# Substitutions in a minibinder against a Gp49 family protein

The target is a Gp49 family protein from the Bacillus cereus group, possibly a single domain of it.

Target sequence: MNKITLDHINAILSDTQFEVDEKHGKLTIVTAMLPNGFTITESAGCVDPINYDKNIGIEICKRKITDKIWYLEGYCLQQKLYEKGDK

Starting binder sequence: MLEIESEEEIEEAREELEELGDNGEFEEALDLMEEVGEVFHEQEDSELRTAIIIVLVDFYEEFIRAIDDEDLKDRLEEIMRNAESPYVIN

Predicted complex (target, then binder):
Amino acid sequence: MNKITLDHINAILSDTQFEVDEKHGKLTIVTAMLPNGFTITESAGCVDPINYDKNIGIEICKRKITDKIWYLEGYCLQQKLYEKGDK
Amino acid sequence: MLEIESEEEIEEAREELEELGDNGEFEEALDLMEEVGEVFHEQEDSELRTAIIIVLVDFYEEFIRAIDDEDLKDRLEEIMRNAESPYVIN
Repeated sequence: MNKITLDHINAILSDTQFEVDEKHGKLTIVTAMLPNGFTITESAGCVDPINYDKNIGIEICKRKITDKIWYLEGYCLQQKLYEKGDK
Repeated sequence: MLEIESEEEIEEAREELEELGDNGEFEEALDLMEEVGEVFHEQEDSELRTAIIIVLVDFYEEFIRAIDDEDLKDRLEEIMRNAESPYVIN
């Protein structure tokens, strides 16, 4: 039986290329290139620049990217099982 | 126990969260995560704020997949939204 495991997600993350960019003194942008070439972009920012912290923005973006990878891998597994078993 | 004013206190919170999670005591673990998130809002030191959010994200990733109870999962998501709210998204 197939399922998405934490080890599988961690392997994807380990092979993912991350790039960080900052804009306007209040916005963190993180792009991810997954090992299969698919890309994800997330951002996190503050209304007031005084609340801005690059490292906090990076961590928020990483969480959002990781959640999206879980979602995408779930879809891919479902599609693979559909193609093999049902239609 | 939530006066987090040093890295040592952050590590104490991390150790307690790890123990609660290992024991399957997720309601108590989420109680602690909520308190950590409230300290995050009150903390002005950038280095401590970063360390606190890292703890929250680490245990979110572990707990969101370990919890079977949908109400507890919803509560965990709310804890994270509340913690991240000053860092507002476009």

All structures and binding effects described here come from computation, not measurement.

## 1. T50V

Problem: Is predicted binding weaker or stronger with T50V, in the binder's third helix?

Solution: Stronger. The starting design has no reliable modelled placement on the target, whereas V50 settles against target N55. Replacing a hydroxyl with a methyl may give the helix a better packing surface. This variant becomes the current lead.

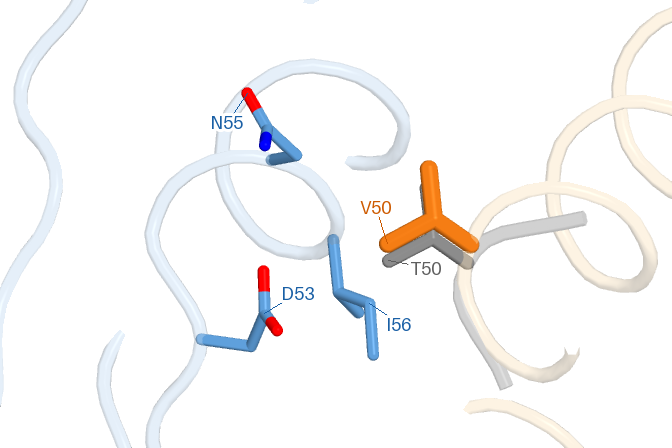
T50V near target D53, N55 and I56, with the old side chain gray, the new one orange and target residues blue. Dashes in these pictures mark polar contacts in a single prediction; the text goes by what most predictions agree on, which may be fewer bonds.

## 2. S46N and E61K

Problem: Do S46N and E61K, both in helix 3, compromise predicted binding relative to the current lead?

Solution: Yes, severely. In the lead, binder S46 hydrogen-bonds to target D53, and binder E61 touches target T66 near the like-charged D67. Lysine might seem to suit that acidic neighbor, but the variant cannot be placed with confidence. Neither substitution can be blamed individually, and both are dropped.

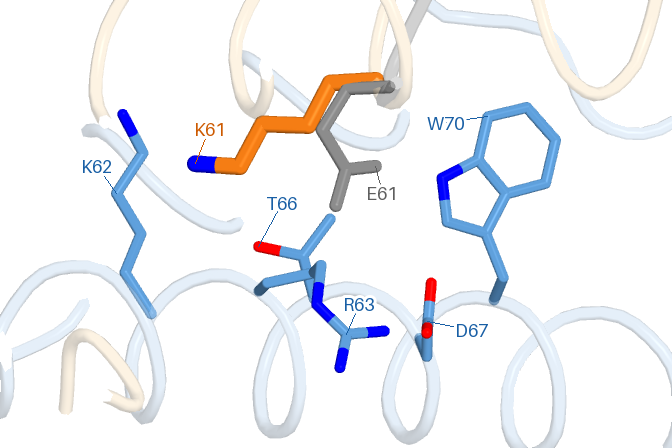
E61K, with the variant laid onto the earlier design's pose, near target K62, R63, T66, D67 and W70.

## 3. R65H

Problem: Is R65H, in helix 3, harmful or helpful in the model?

Solution: Helpful, apparently. Histidine gives up arginine's salt bridge to target D67 but stays against target W70, where a compact ring may fit better. Elsewhere, binder Y87 gains a hydrogen bond to the backbone of target N51. R65H is kept.

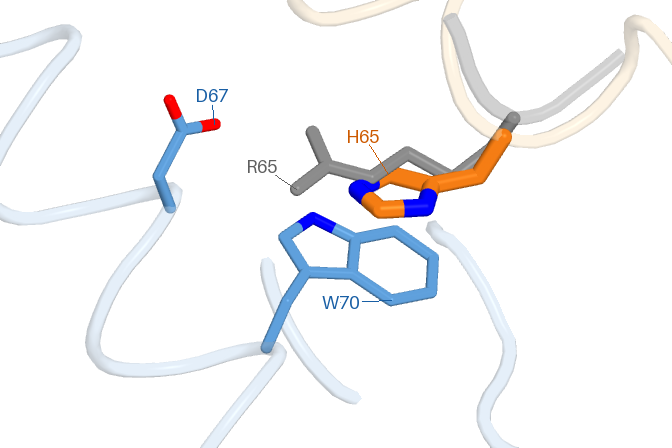
R65H beside target D67 and W70.

## 4. E61M

Problem: Would the E61M variant be preferred over the current lead for engaging the target?

Solution: No; neither is predicted to bind better. In this lead, binder E61 pairs with target K62 and touches T66. Methionine lies along target K62, R63 and T66, while binder V57 loses contact with target R63. The broader packing may simply offset the losses, and glutamate stays.

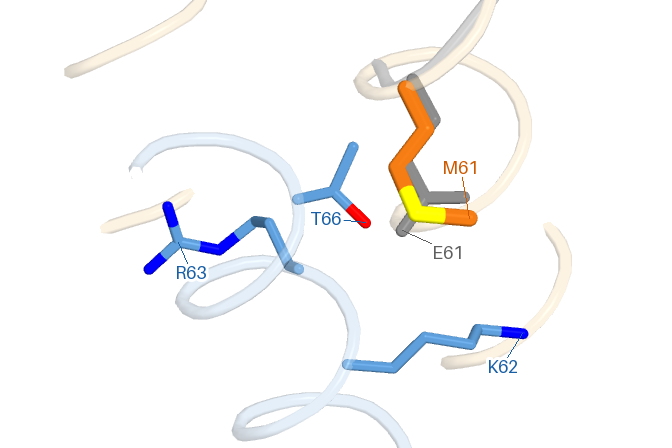
E61M beside target K62, R63 and T66.

## 5. P86L

Problem: Is the binder expected to be weaker or stronger with P86L, in its C-terminal loop?

Solution: Much stronger. Both residues rest against target N51, so the contacts alone do not explain the gain. Leucine may fit that surface better, or removing proline's rigid ring may let the loop settle. P86L joins the lead.

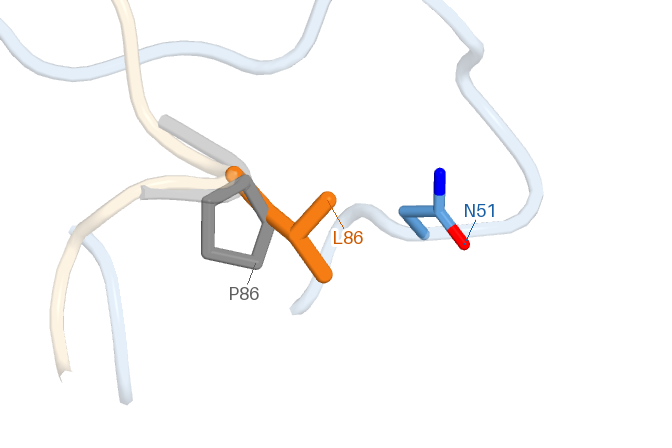
P86L beside target N51.

## 6. V88I

Problem: Does V88I, in the same loop, compromise modelled binding?

Solution: Yes, it does. Either residue forms a backbone-to-backbone hydrogen bond with G45, on a target strand. That unchanged contact cannot account for the decline, though the larger side chain may be awkward to accommodate. Valine stays.

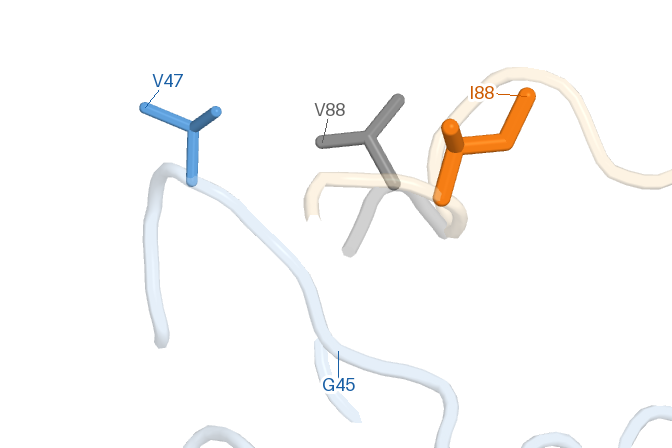
V88I beside target G45 and V47.

## 7. H65R

Problem: Is H65R, in helix 3, predicted to be harmful or helpful?

Solution: Very harmful, apparently. Arginine keeps the contact with target W70 and restores the salt bridge to D67, and binder S46 hydrogen-bonds to target D53. However, binder E61 moves near the like-charged target D67, while binder I53 and E62 lose touch with target I56 and L6, respectively. The salt bridge seems to come at the expense of the surrounding fit, so histidine remains.

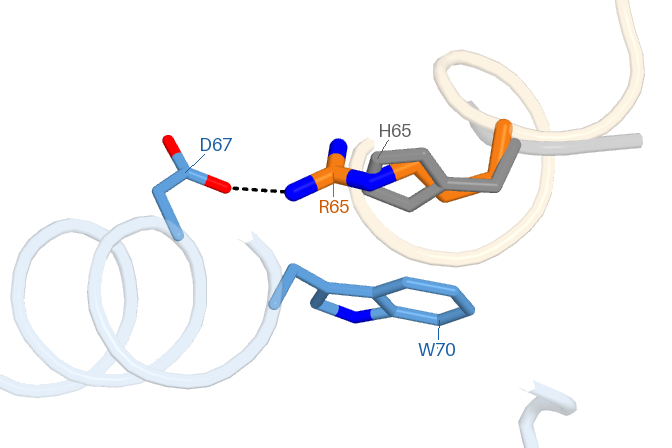
H65R beside target D67 and W70.

## 8. I53F

Problem: Would I53F, in helix 3, be preferred over the current lead?

Solution: No; predicted binding is about equal. Phenylalanine retains isoleucine's contacts with target I56 and E59 and also reaches I60. Binder S46 and R49 gain polar interactions with target D53, and binder V50 meets target I56. These additions bring no evident advantage, and isoleucine stays.

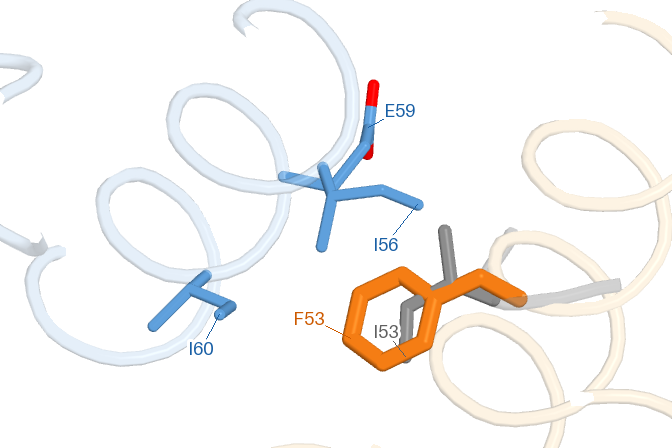
I53F beside target I56, E59 and I60.

## 9. E61Q

Problem: Weaker or stronger in the model: the binder with E61Q?

Solution: Neither. Glutamine sits against target T66 just as glutamate does, suggesting that the negative charge contributes little here overall. The lead is unchanged.

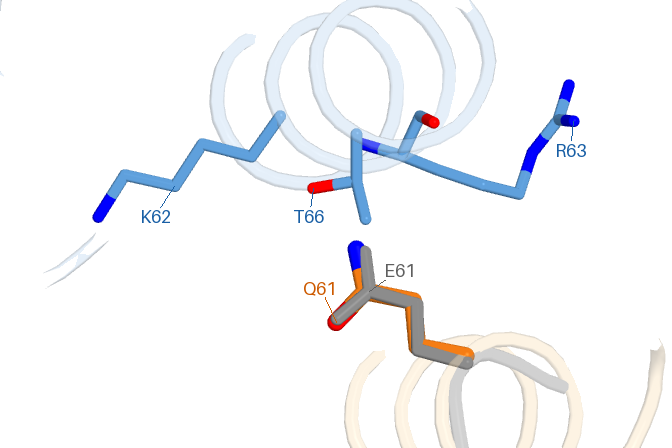
E61Q near target K62, R63 and T66.

## 10. V88T

Problem: Does the loop substitution V88T compromise predicted binding?

Solution: No, it matches the current lead. The backbone hydrogen bond to target G45 persists. Threonine is polar but shaped like valine, so, taken with V88I, size appears to matter more than polarity here. Valine is retained.

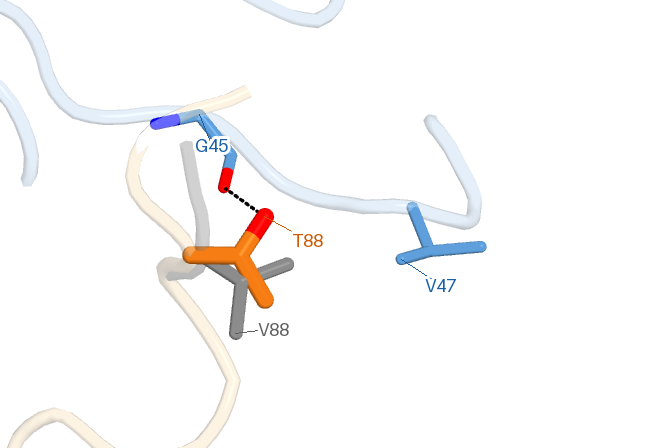
V88T beside target G45 and V47.

## 11. E61L and N90D

Problem: Are E61L in helix 3 and N90D at the binder's C-terminus harmful or helpful together?

Solution: Helpful, the prediction suggests. Leucine extends the contact from target T66 to K62 and R63, whose long side chains offer nonpolar stems. Aspartate forms a salt bridge with target K64, where asparagine had no stable partner. Binder E84 also meets target R63, although binder E62 leaves target L6 and binder D58 nears the like-charged target E59. The credit cannot be divided, and both substitutions enter the lead.

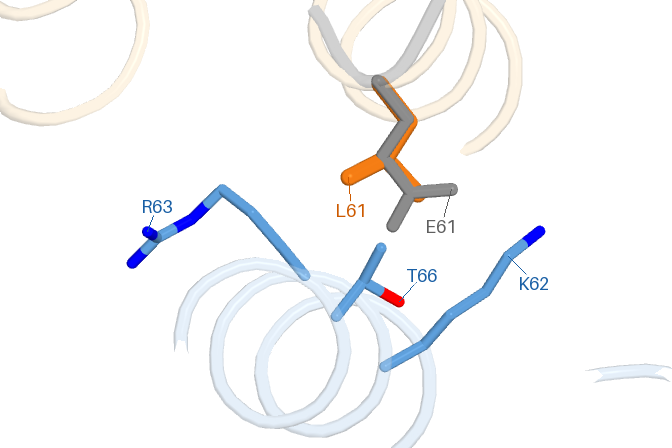
E61L beside target K62, R63 and T66.

## 12. Y60R

Problem: Would the Y60R variant, altered in helix 3, be preferred for engaging the target?

Solution: No, the current lead is predicted to bind far better. Tyrosine lies against target R63 and D67 and hydrogen-bonds to the latter. Arginine makes a salt bridge with D67 but puts positive charge beside R63, a likely source of repulsion. Binder E84, Y87 and I89 also lose packing with target R63, Y52 and G45, respectively. Tyrosine stays.

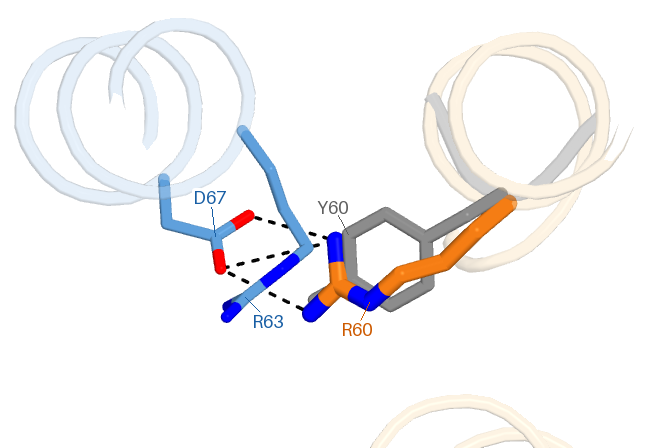
Y60R beside target R63 and D67.

## 13. H65I

Problem: Is computed binding weaker or stronger with H65I?

Solution: Much weaker. Isoleucine keeps target W70 and adds T5 and L6, and binder I64 also reaches W70. Yet binder L61 pulls away from target K62 and R63. A branched side chain may seat the helix less well than histidine's flat ring, which is retained.

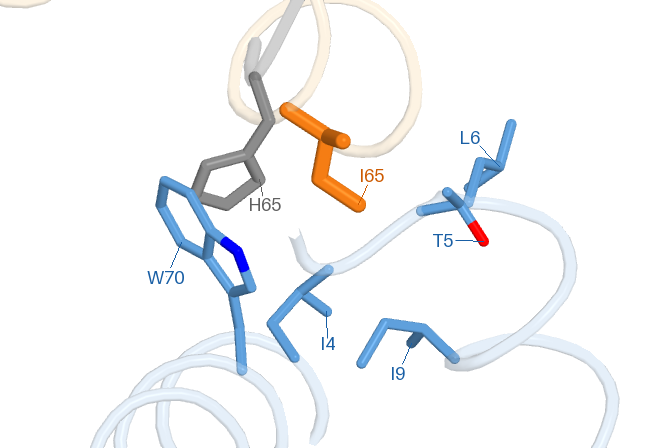
H65I near target I4, T5, L6, I9 and W70.

## 14. E62W

Problem: Does E62W, in helix 3, compromise predicted binding?

Solution: Yes, greatly. Tryptophan only grazes target L6, as glutamate does. Binder S46 and H65 gain hydrogen bonds to target D53 and W70, respectively, but binder L61 loses target K62. The bulky ring may shift the helix without finding useful packing of its own. Glutamate stays.

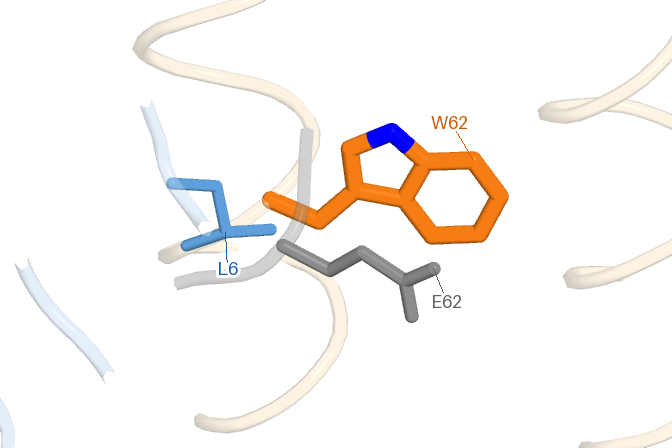
E62W beside target L6.

## 15. M80Q

Problem: Is M80Q, in the binder's fourth helix, harmful or helpful?

Solution: Neither, according to the model. Glutamine rests against target R63, which methionine only brushes, but this closer contact seems to matter little. The lead keeps methionine.

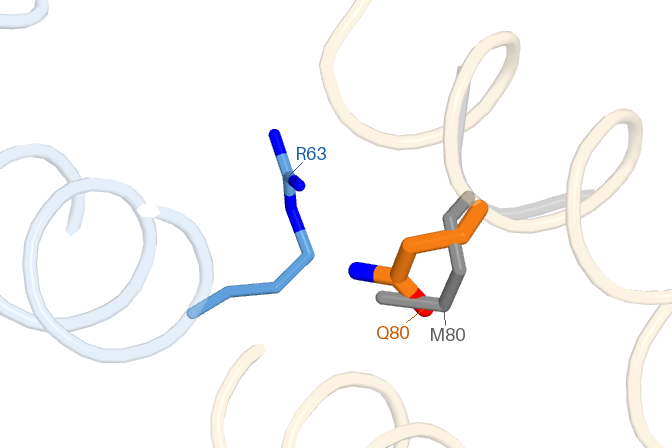
M80Q beside target R63.

## 16. V50M

Problem: Would the V50M variant be preferred over the current lead?

Solution: No, the lead is expected to bind better. Methionine retains valine's contact with target N55 and stretches to E59. Holding a long, flexible side chain against a charged neighbor may cost more than the contact returns. Valine remains.

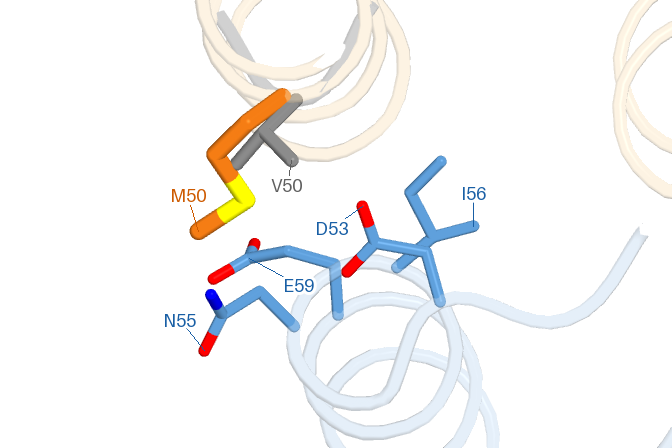
V50M near target D53, N55, I56 and E59.

## 17. L86F

Problem: Weaker or stronger in prediction: the binder with the loop substitution L86F?

Solution: Much weaker. Phenylalanine still meets target N51, but binder I89 loses contact with target C46. The large, rigid ring may displace the end of the loop, and leucine is kept.

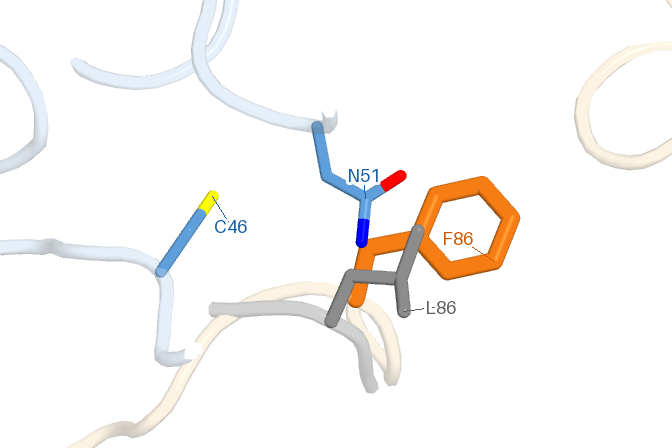
L86F near target C46 and N51.

## 18. R49A and E62L

Problem: Do R49A and E62L, both in helix 3, compromise modelled binding?

Solution: Yes, they do. Alanine scarcely reaches target I56, which arginine lies against, and leucine, like glutamate, only skims target L6. As with E62W, binder H65 gains a hydrogen bond to target W70 while binder L61 loses target K62. Either substitution could be responsible, and neither is adopted.

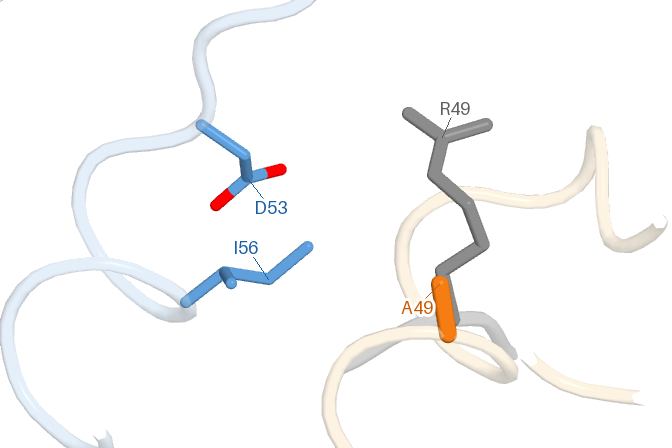
R49A near target D53 and I56.

## What this target wants from a binder

The best design overall comes from variant 11 and carries T50V, E61L, R65H, P86L and N90D. It has a confidently modelled interface and is predicted to bind far better than the start.

Final binder sequence: MLEIESEEEIEEAREELEELGDNGEFEEALDLMEEVGEVFHEQEDSELRVAIIIVLVDFYLEFIHAIDDEDLKDRLEEIMRNAESLYVID

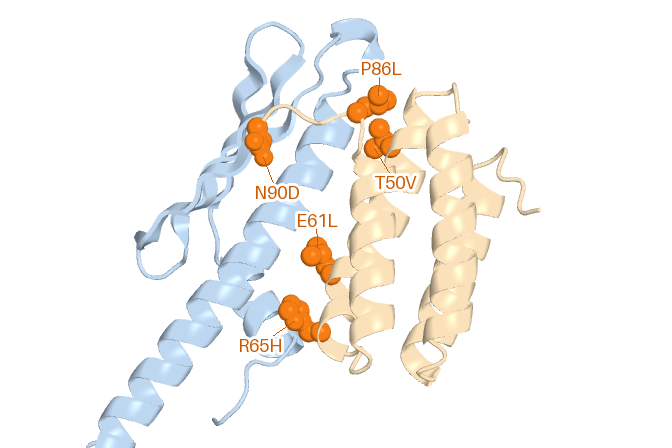
The final complex, with the target pale blue, the binder pale orange and side chains that differ from the start as orange spheres.

The predictions favor a binder helix laid along the target's helical surface from N55 to W70. Binder F40, R49, V50, I53, I54 and V57 cover target N55, I56 and E59, largely with nonpolar side chains, and compact valine does best of those tried at binder position 50. Farther along, the binder is best served by tyrosine at 60, against target R63 and D67, and histidine at 65, against target W70. Binder position 61 accepts several uncharged residues, with leucine favored in combination with D90. The acidic binder residues D58, E84 and D90 pair with target K62, R63 and K64, respectively.

The binder's C-terminal loop supplies the other main contact. The models favor leucine at 86 against target N51 and a valine-sized residue at 88. Binder Y87 nestles among target residues including A44, Y52, I56 and I60, while the backbones of binder V88 and I89 hydrogen-bond to target G45.

On the binder, the predictions argue against arginine at 60 or 65, isoleucine at 65 or 88, methionine at 50, tryptophan at 62 and phenylalanine at 86. Several of these add a contact or salt bridge yet fare worse, so each substitution is best judged by its modelled effect on the whole interface.